The starting design was a nanobody modelled against a ProQ/FINO family protein from Escherichia coli. All structures and binding effects described here came from computation, not from experiment.

Target sequence: MSTSLKHKQMMEEVIVFLCSRFPKAFSQERSGIRPLKKDILEDIIHELGHDGFRYPVRRALIYYQTRQHYLLKIIRGKWRRDLYGNRIALITQCEKDYAQKKLDNIIASKRLKNNQKHPPQSS

Starting nanobody: QVQLQESGGGLVQAGGSLRLSCKASGITSSRNLRTWYRQAPGKERELVALITSGGNPFTVDSVKGRFTISRDNVQNTVYLEMNNLKPEDTAVYYCNALVIETREQYWGQGTQVTVSS

Co-folded model of the target and the binder:
Amino acid sequence: MSTSLKHKQMMEEVIVFLCSRFPKAFSQERSGIRPLKKDILEDIIHELGHDGFRYPVRRALIYYQTRQHYLLKIIRGKWRRDLYGNRIALITQCEKDYAQKKLDNIIASKRLKNNQKHPPQSS
Amino acid sequence: QVQLQESGGGLVQAGGSLRLSCKASGITSSRNLRTWYRQAPGKERELVALITSGGNPFTVDSVKGRFTISRDNVQNTVYLEMNNLKPEDTAVYYCNALVIETREQYWGQGTQVTVSS
């Protein structure tokens, strides 16, 4: 099993843990995904009470926040929320533009991989 | 029915060692995250260590270097090896299993660890 696959599986399990521990902030369901406070890692570490989980939580947060459905919530959303679901900051247009750029790169990357497996047929 | 059974607690002098075990029965999924918590008298339950289904262990700073979490997926058992025990480690230790597919959590009944000075 590749190191990349093991690392992805760890991040997925930590995300499920975060959803269980902080259900007002994290969701595995598309409809429940909400833009997060930019500094939410520090809030999580404070709530867990120990810095020893910083690395796995940081990696899980990066994975969570770079998913297509999260980026869509940034682009179309208004508020970032804390661990308890409270609105704490507006999403800036600069942040939405950056999220759109990342989303466009994800879509383009998927098209390139799909074309390598199943090249489009000329009609 | 899913059940978690802790064992291995007891009374030990400071500087001593204990090995806690948590055997799970009834979990059919291979993907379950395992966690040890502890609760001292008059204090809130706190996280001690966790281990992913793939065996990635993490421990809190207060026990780093002294406690090691591990798992045996064949036996469906998770261990907490506790070395250089201190009176501050005195608590009821609880194991938890989080099934990744269902997001359901299961708790053991707890095992007492008492560290005398």

Residues are numbered sequentially along each chain, not by an antibody scheme.

The binder lay along a target helix. From CDR1, R31 formed salt bridges with the target's E12 and E13 and a hydrogen bond to its Q9 backbone, while L33 rested against E13. From CDR2, S53 hydrogen-bonded to E13 and N56 touched the target's M10. In CDR3, L98 and I100 covered the target's V16, with L98 also reaching F17; Q105 hydrogen-bonded to the target's S20, and R103 met its Q28 and E29. Nearby, the binder's L47, L50, F58 and V60 gathered around the target's F53.

## Mutant 1: T59G

With T59G, the binder's predicted affinity for the target rose. This CDR2 position only grazed the target's G52 and F53, before and after, and the binder's D61 lost a hydrogen bond to the target's D51 backbone. The contacts did not explain the gain, though glycine may have let the backbone settle more comfortably. This mutant became the working design.

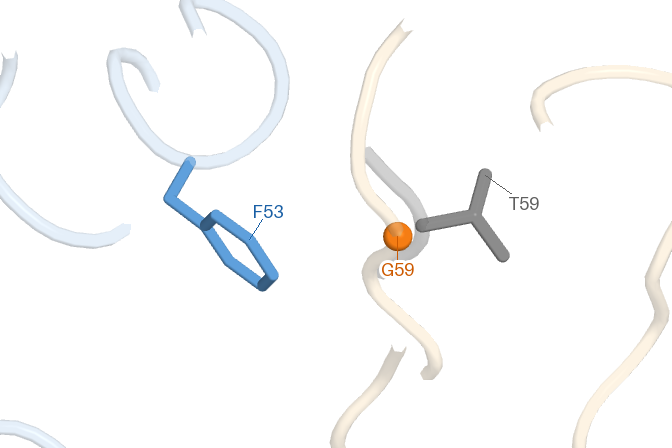
T59G beside the target's F53, with the old side chain gray, the new one orange and target residues blue. Each close-up shows one of several predicted models, with close polar atoms joined by dashes; only those that persist from model to model count as bonds in the text.

## Mutant 2: F58Q

The F58Q mutant stood far below the working design in the predictions. In CDR2, phenylalanine had lain against the target's M10, F53 and P56, whereas glutamine merely brushed M10 and P56. A polar amide was probably a poor substitute for a broad ring on this hydrophobic patch.

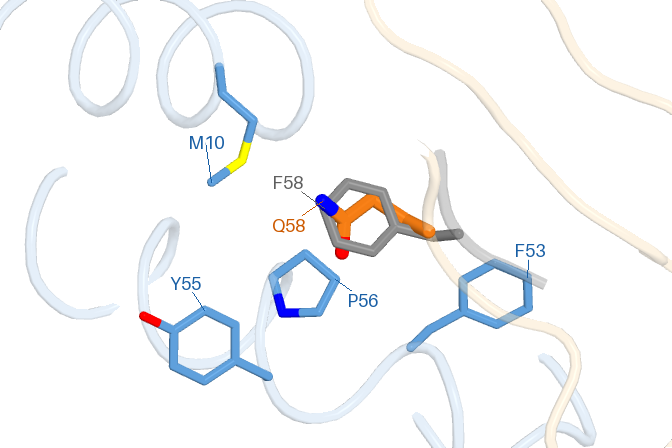
F58Q with the target's M10, F53, Y55 and P56.

## Mutant 3: L98Y

With L98Y, the modelled binder held the target much less firmly. Leucine in CDR3 had contacted the target's V16, F17 and S20; tyrosine kept only V16, although the binder's L47 now reached F17. The long, rigid ring apparently could not sit where the branched leucine had.

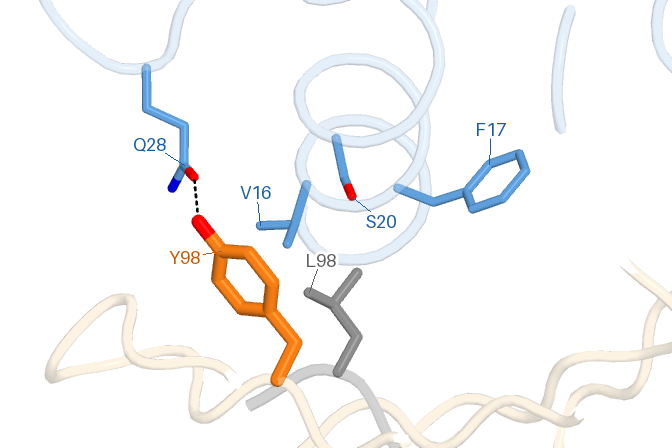
L98Y with the target's V16, F17, S20 and Q28.

## Mutant 4: L98E

With L98E, the predicted association seemed to deteriorate. Glutamate kept the target's V16 and hydrogen-bonded to S20, but lost F17. Despite some new contacts elsewhere, the binder's Q105 gave up its own bond to S20, and L33 and R103 lost contacts too. The new hydrogen bond probably could not repay the cost of placing a charge on a nonpolar surface.

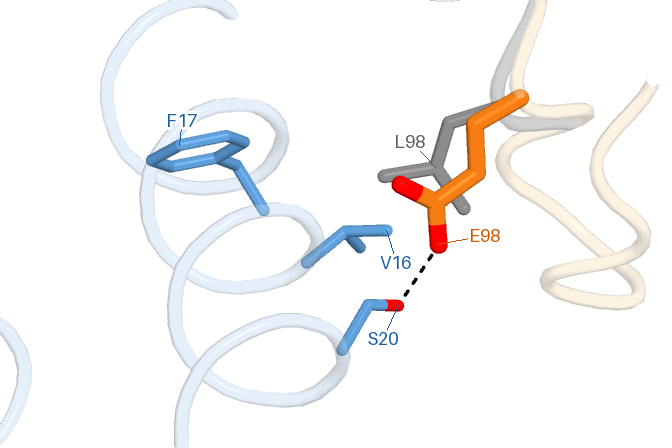
L98E with the target's V16, F17 and S20.

## Mutant 5: N32D, L33K, G59L, I100E

When N32D, L33K, G59L and I100E were made together, predicted affinity fell steeply, and no reliable binding arrangement emerged. The binder's N32 had made no consistent contact and G59 very little, but L33 had covered the target's E13 and F17, and I100 its E13 and V16. Charging those hydrophobic side chains was a plausible cause, though no single change could be blamed.

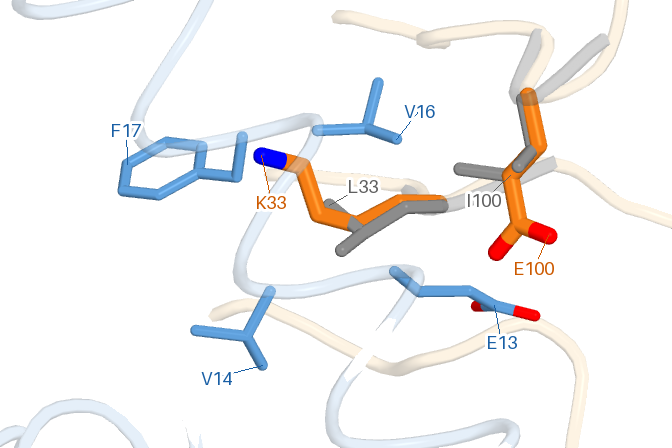
L33K and I100E, overlaid on the earlier design's pose, with the target's E13, V14, V16 and F17.

## Mutant 6: L33R, S53Y, N56M, R103H

The combination of L33R, S53Y, N56M and R103H was predicted to do far worse than the working design, and could not be placed on the target with confidence. It altered the binder's contacts with the target's F17, E13, M10 and Q28 all at once. Bulkier residues at 33 and 53 may have crowded the helix, but their effects could not be separated from the rest.

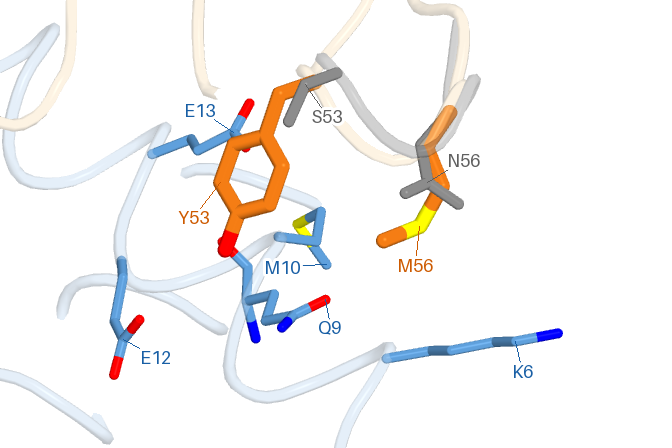
N56M and S53Y, overlaid on the earlier design's pose, with the target's K6, Q9, M10, E12 and E13.

## Mutant 7: G59H

With G59H, the binder was predicted to hold the target less firmly. Histidine lost even glycine's light touch on the target's G52 and F53, and the binder's neighbouring F58 lost the target's M10. A side chain here may have disturbed how the ring next door was seated.

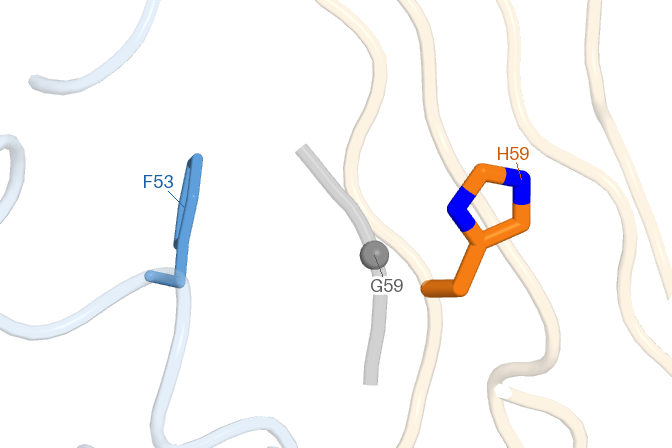
G59H beside the target's F53.

## Mutant 8: V99I

With V99I, the modelled association seemed to hold. Neither residue at this CDR3 position made lasting contact with the target, so an extra carbon had little to act on. The binder's T52 picked up the target's M10 without evident benefit, and the change was not kept.

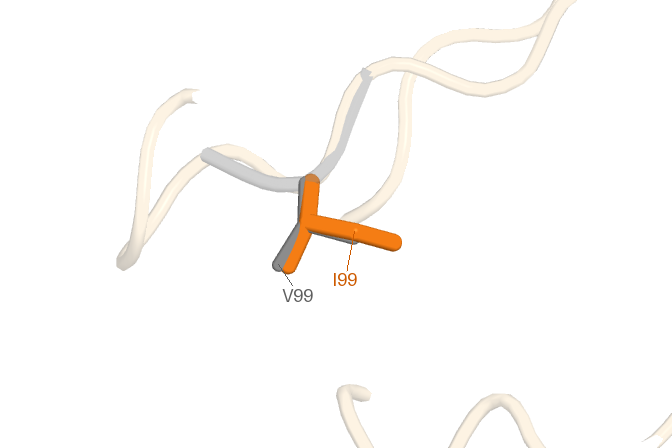
V99I, with no target residue near enough to be drawn.

## Mutant 9: P57G

The change P57G raised the binder's predicted affinity. Neither proline nor glycine engaged the target directly, but the binder's T52 gained contact with the target's M10. That contact had also appeared with V99I, so it was hardly a sufficient explanation. Removing proline's constraint may instead have helped CDR2 position F58. The working design now carried T59G and P57G.

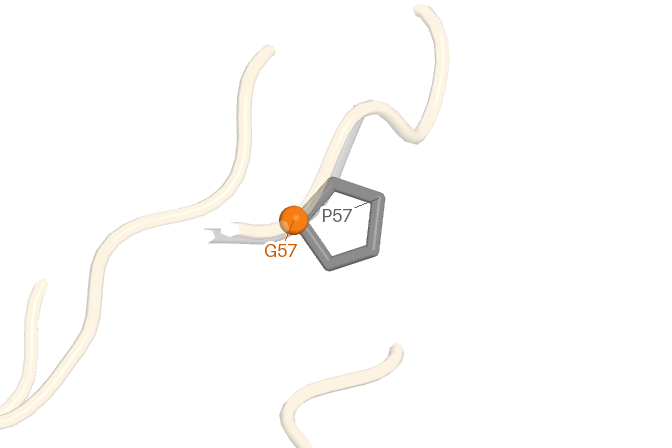
P57G, with no target residue near enough to be drawn.

## Mutant 10: G59T

The reversion G59T underperformed the working design in the predictions. Threonine skimmed the target's G52 and F53 just as glycine did, so contacts again offered no explanation. Glycine was nevertheless favored over threonine whether the binder had proline or glycine at 57, suggesting a backbone preference.

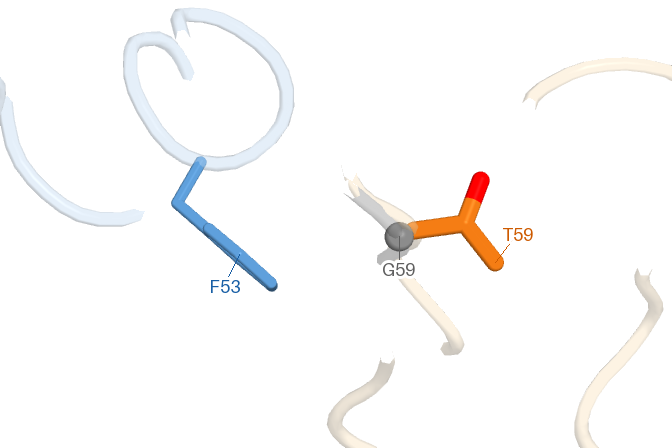
G59T beside the target's F53.

## Mutant 11: L50Y, S53T, F58L, R103K

With L50Y, S53T, F58L and R103K, the computed hold on the target was much weaker, and the binder found no dependable placement. Its L50 and F58 had both pressed against the target's F53, with F58 also spanning M10, Y55 and P56. Enlarging one while shrinking the other may have spoiled that fit. The changes at 53 and 103 were chemically milder, but this mutant could not clear them.

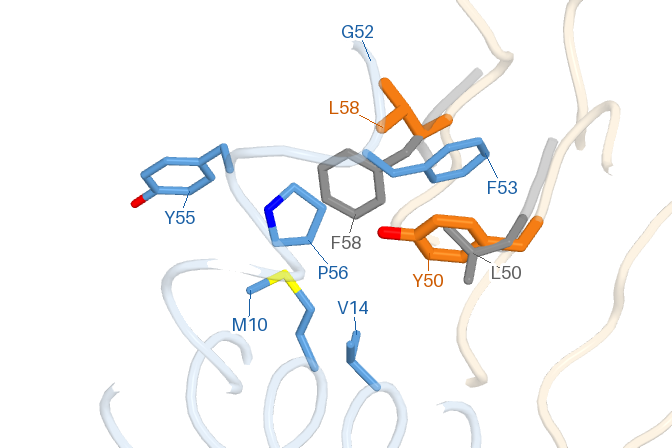
F58L and L50Y with the target's M10, V14, G52, F53, Y55 and P56.

## Mutant 12: G54A, G59L, L98F, R103D

With G54A, G59L, L98F and R103D, the predicted association deteriorated sharply, leaving no trustworthy model of the complex. The set replaced glycines at the edge of the binder's interface, put a ring where L98 had met the target's V16 and F17, and reversed a charge beside the target's Q28 and acidic E29. Any of these could have contributed.

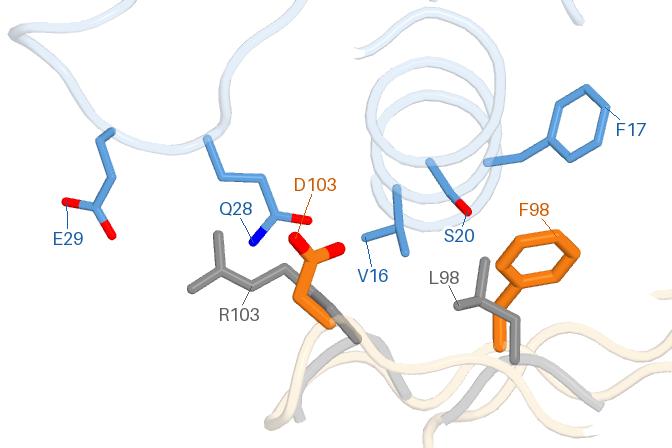
L98F and R103D with the target's V16, F17, S20, Q28 and E29.

## Mutant 13: L33M, T52S, G59A, L98R

Introducing L33M, T52S, G59A and L98R lowered predicted affinity. The binder's M33 kept the target's E13 but exchanged F17 for V14, while S52 and A59 preserved the earlier contacts. Its R98 still lay against the target's V16 and F17, presumably through its aliphatic stem, and added a hydrogen bond to S20. A well-preserved set of contacts thus did not guarantee an equal design, and the cost could not be assigned to one change.

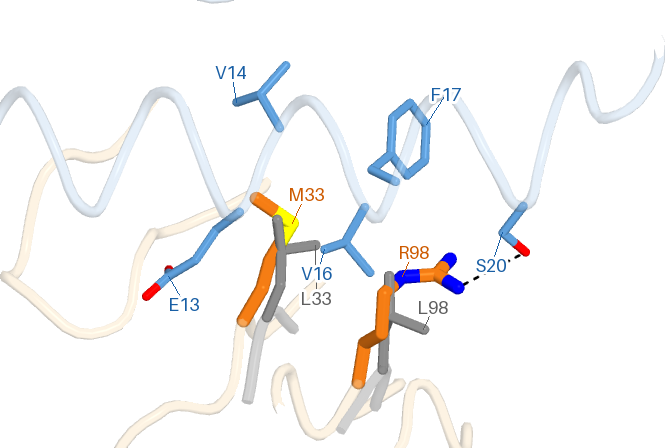
L98R and L33M with the target's E13, V14, V16, F17 and S20.

## Mutant 14: S53T

The S53T mutant roughly matched the working design in the predictions. Like serine, threonine hydrogen-bonded to the target's E13 through both backbone and side chain, so a small hydroxyl-bearing residue seemed sufficient. This also made S53T an unlikely sole cause of the result in mutant 11. Serine was retained.

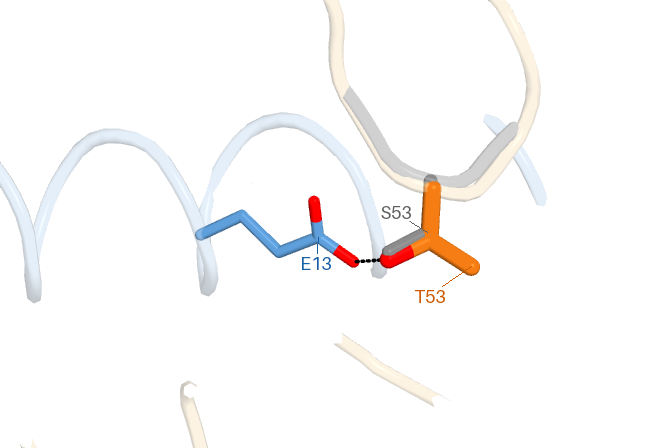
S53T with the target's E13.

## Mutant 15: G54K, F58Y, G59I, Q105E

With G54K, F58Y, G59I and Q105E, the binder was expected to hold the target far less firmly. Its K54 and I59 made only glancing contacts, and E105 kept the hydrogen bond to the target's S20. Y58 retained the target's F53 and P56 but lost M10 and Y55. Elsewhere, the binder's L50 gained F17 while R31 lay less closely against E13. The reduced coverage at 58 and the loss of glycine at 59 were likely suspects, though neither was isolated.

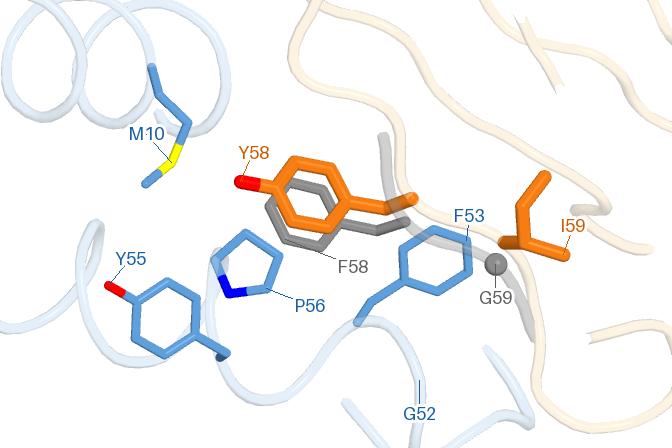
F58Y and G59I with the target's M10, G52, F53, Y55 and P56.

## Mutant 16: T52V

With T52V, the modelled association seemed about unchanged. Valine, similar in shape to threonine, kept the target's M10 and also touched E13. The hydroxyl at this CDR2 position was apparently dispensable, but replacing it brought no clear advantage, and threonine stayed.

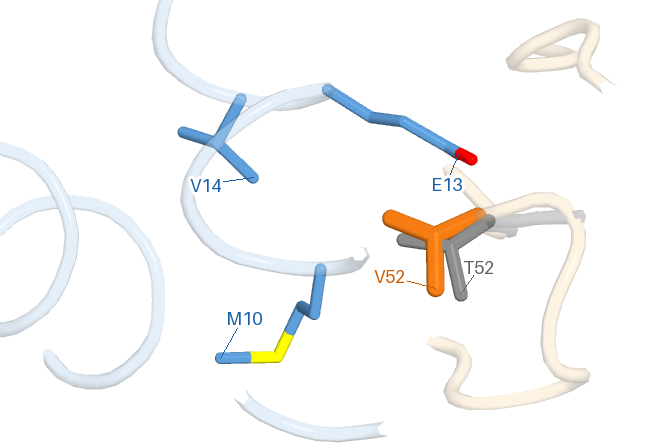
T52V with the target's M10, E13 and V14.

## Mutant 17: S53Y

When the binder was modified by S53Y, its predicted affinity fell. The backbone hydrogen bond to the target's E13 survived, but the side-chain bond did not. The binder's R31 also lost its bond to the Q9 backbone and its close fit against Q9 and E13, which new contacts from the binder's E46 and T52 did not offset. Unlike serine or threonine, tyrosine probably held its hydroxyl too far out and crowded CDR1.

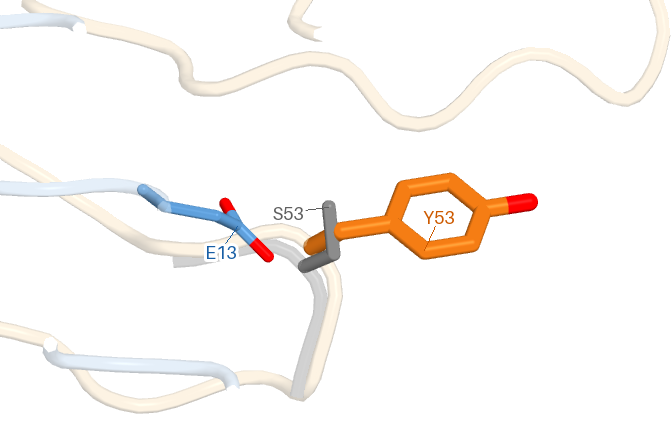
S53Y with the target's E13.

## Mutant 18: L33D

The L33D mutant fell far short of the working design in the predictions. Leucine had rested against the target's E13 and F17; aspartate instead formed a salt bridge with the target's R21, with the binder docked differently. A negative charge was probably unwelcome beside an acid and an aromatic ring, and a salt bridge in another pose did not compensate.

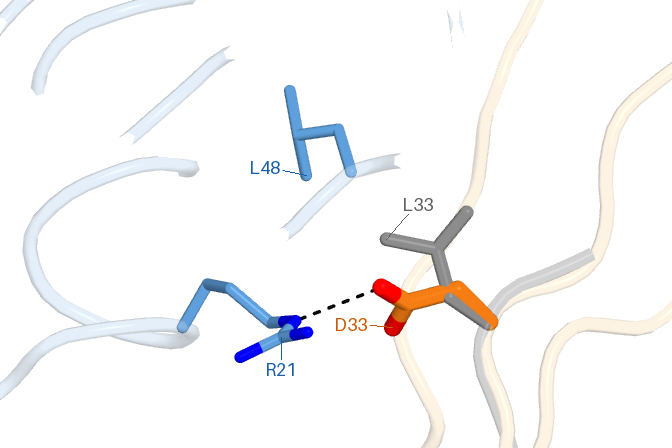
L33D, with the old binder overlaid on the new pose, beside the target's R21 and L48.

## Mutant 19: N56M, I100F, R103Q, E104V

With N56M, I100F, R103Q and E104V, the binder was predicted to hold the target more firmly. Its M56 reached the target's K6 and H7 as well as M10, and F100 added the target's E12 to E13 and V16. Q103 kept arginine's contacts with the target's V16 and Q28, while position 104 remained uninvolved. The framework residue E46 gained a hydrogen bond to the target's H50. Broader nonpolar coverage of the helix plausibly helped, but the credit belonged to the set, which was carried forward.

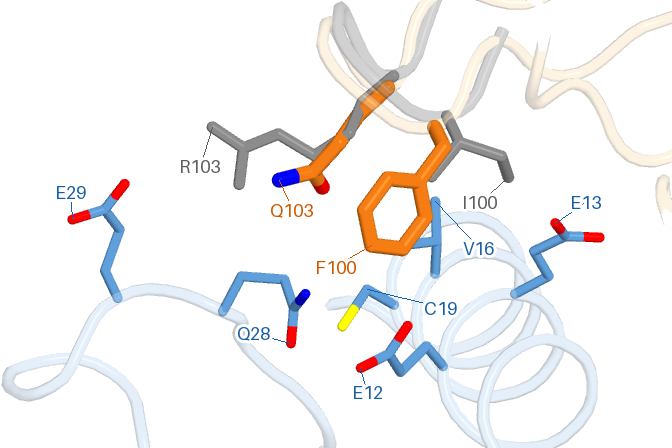
I100F and R103Q with the target's E12, E13, V16, C19, Q28 and E29.

## What the target wants from a binder

The best design overall carried N56M, P57G, T59G, I100F, R103Q and E104V. It was predicted to be far better than the starting design, with a confidently modelled interface.

Final nanobody: QVQLQESGGGLVQAGGSLRLSCKASGITSSRNLRTWYRQAPGKERELVALITSGGMGFGVDSVKGRFTISRDNVQNTVYLEMNNLKPEDTAVYYCNALVFETQVQYWGQGTQVTVSS

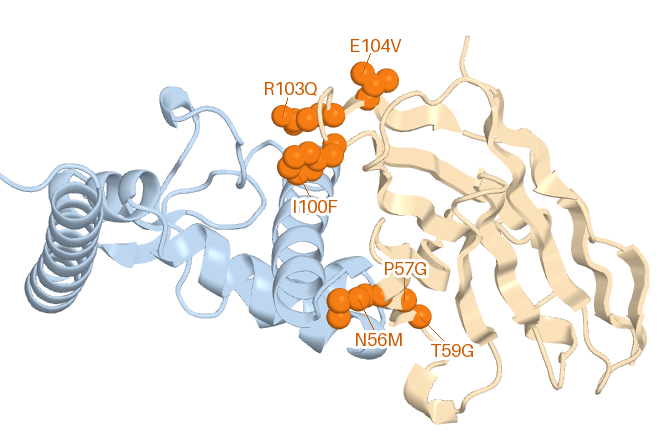
The whole final complex, with the target pale blue, the binder pale orange and side chains that differ from the start as orange spheres.

The predictions favored well-fitted hydrophobic side chains on the target's nonpolar patches. The binder's F58 covered the target's M10, F53, Y55 and P56, supported around F53 by L47, L50 and V60. Leucines at binder positions 98 and 33 suited the target's V16 and F17. Methionine at 56 and phenylalanine at 100 extended coverage along the helix, although they were favored only as part of a set.

The polar contacts centred on the target's E13, where the models favored a small hydroxyl, serine or threonine, at binder position 53. The binder's R31 paired with E12 and E13 but was never varied, and Q105 bonded to the target's S20. Glycines were preferred at binder positions 57 and 59, probably for the backbone's sake.

The predictions argued against a polar replacement for the binder's F58, an acid at 33 or 98, tyrosine at 53 or 98, and a side chain at 59. New hydrogen bonds or salt bridges did not rescue mutants that gave up the hydrophobic fit.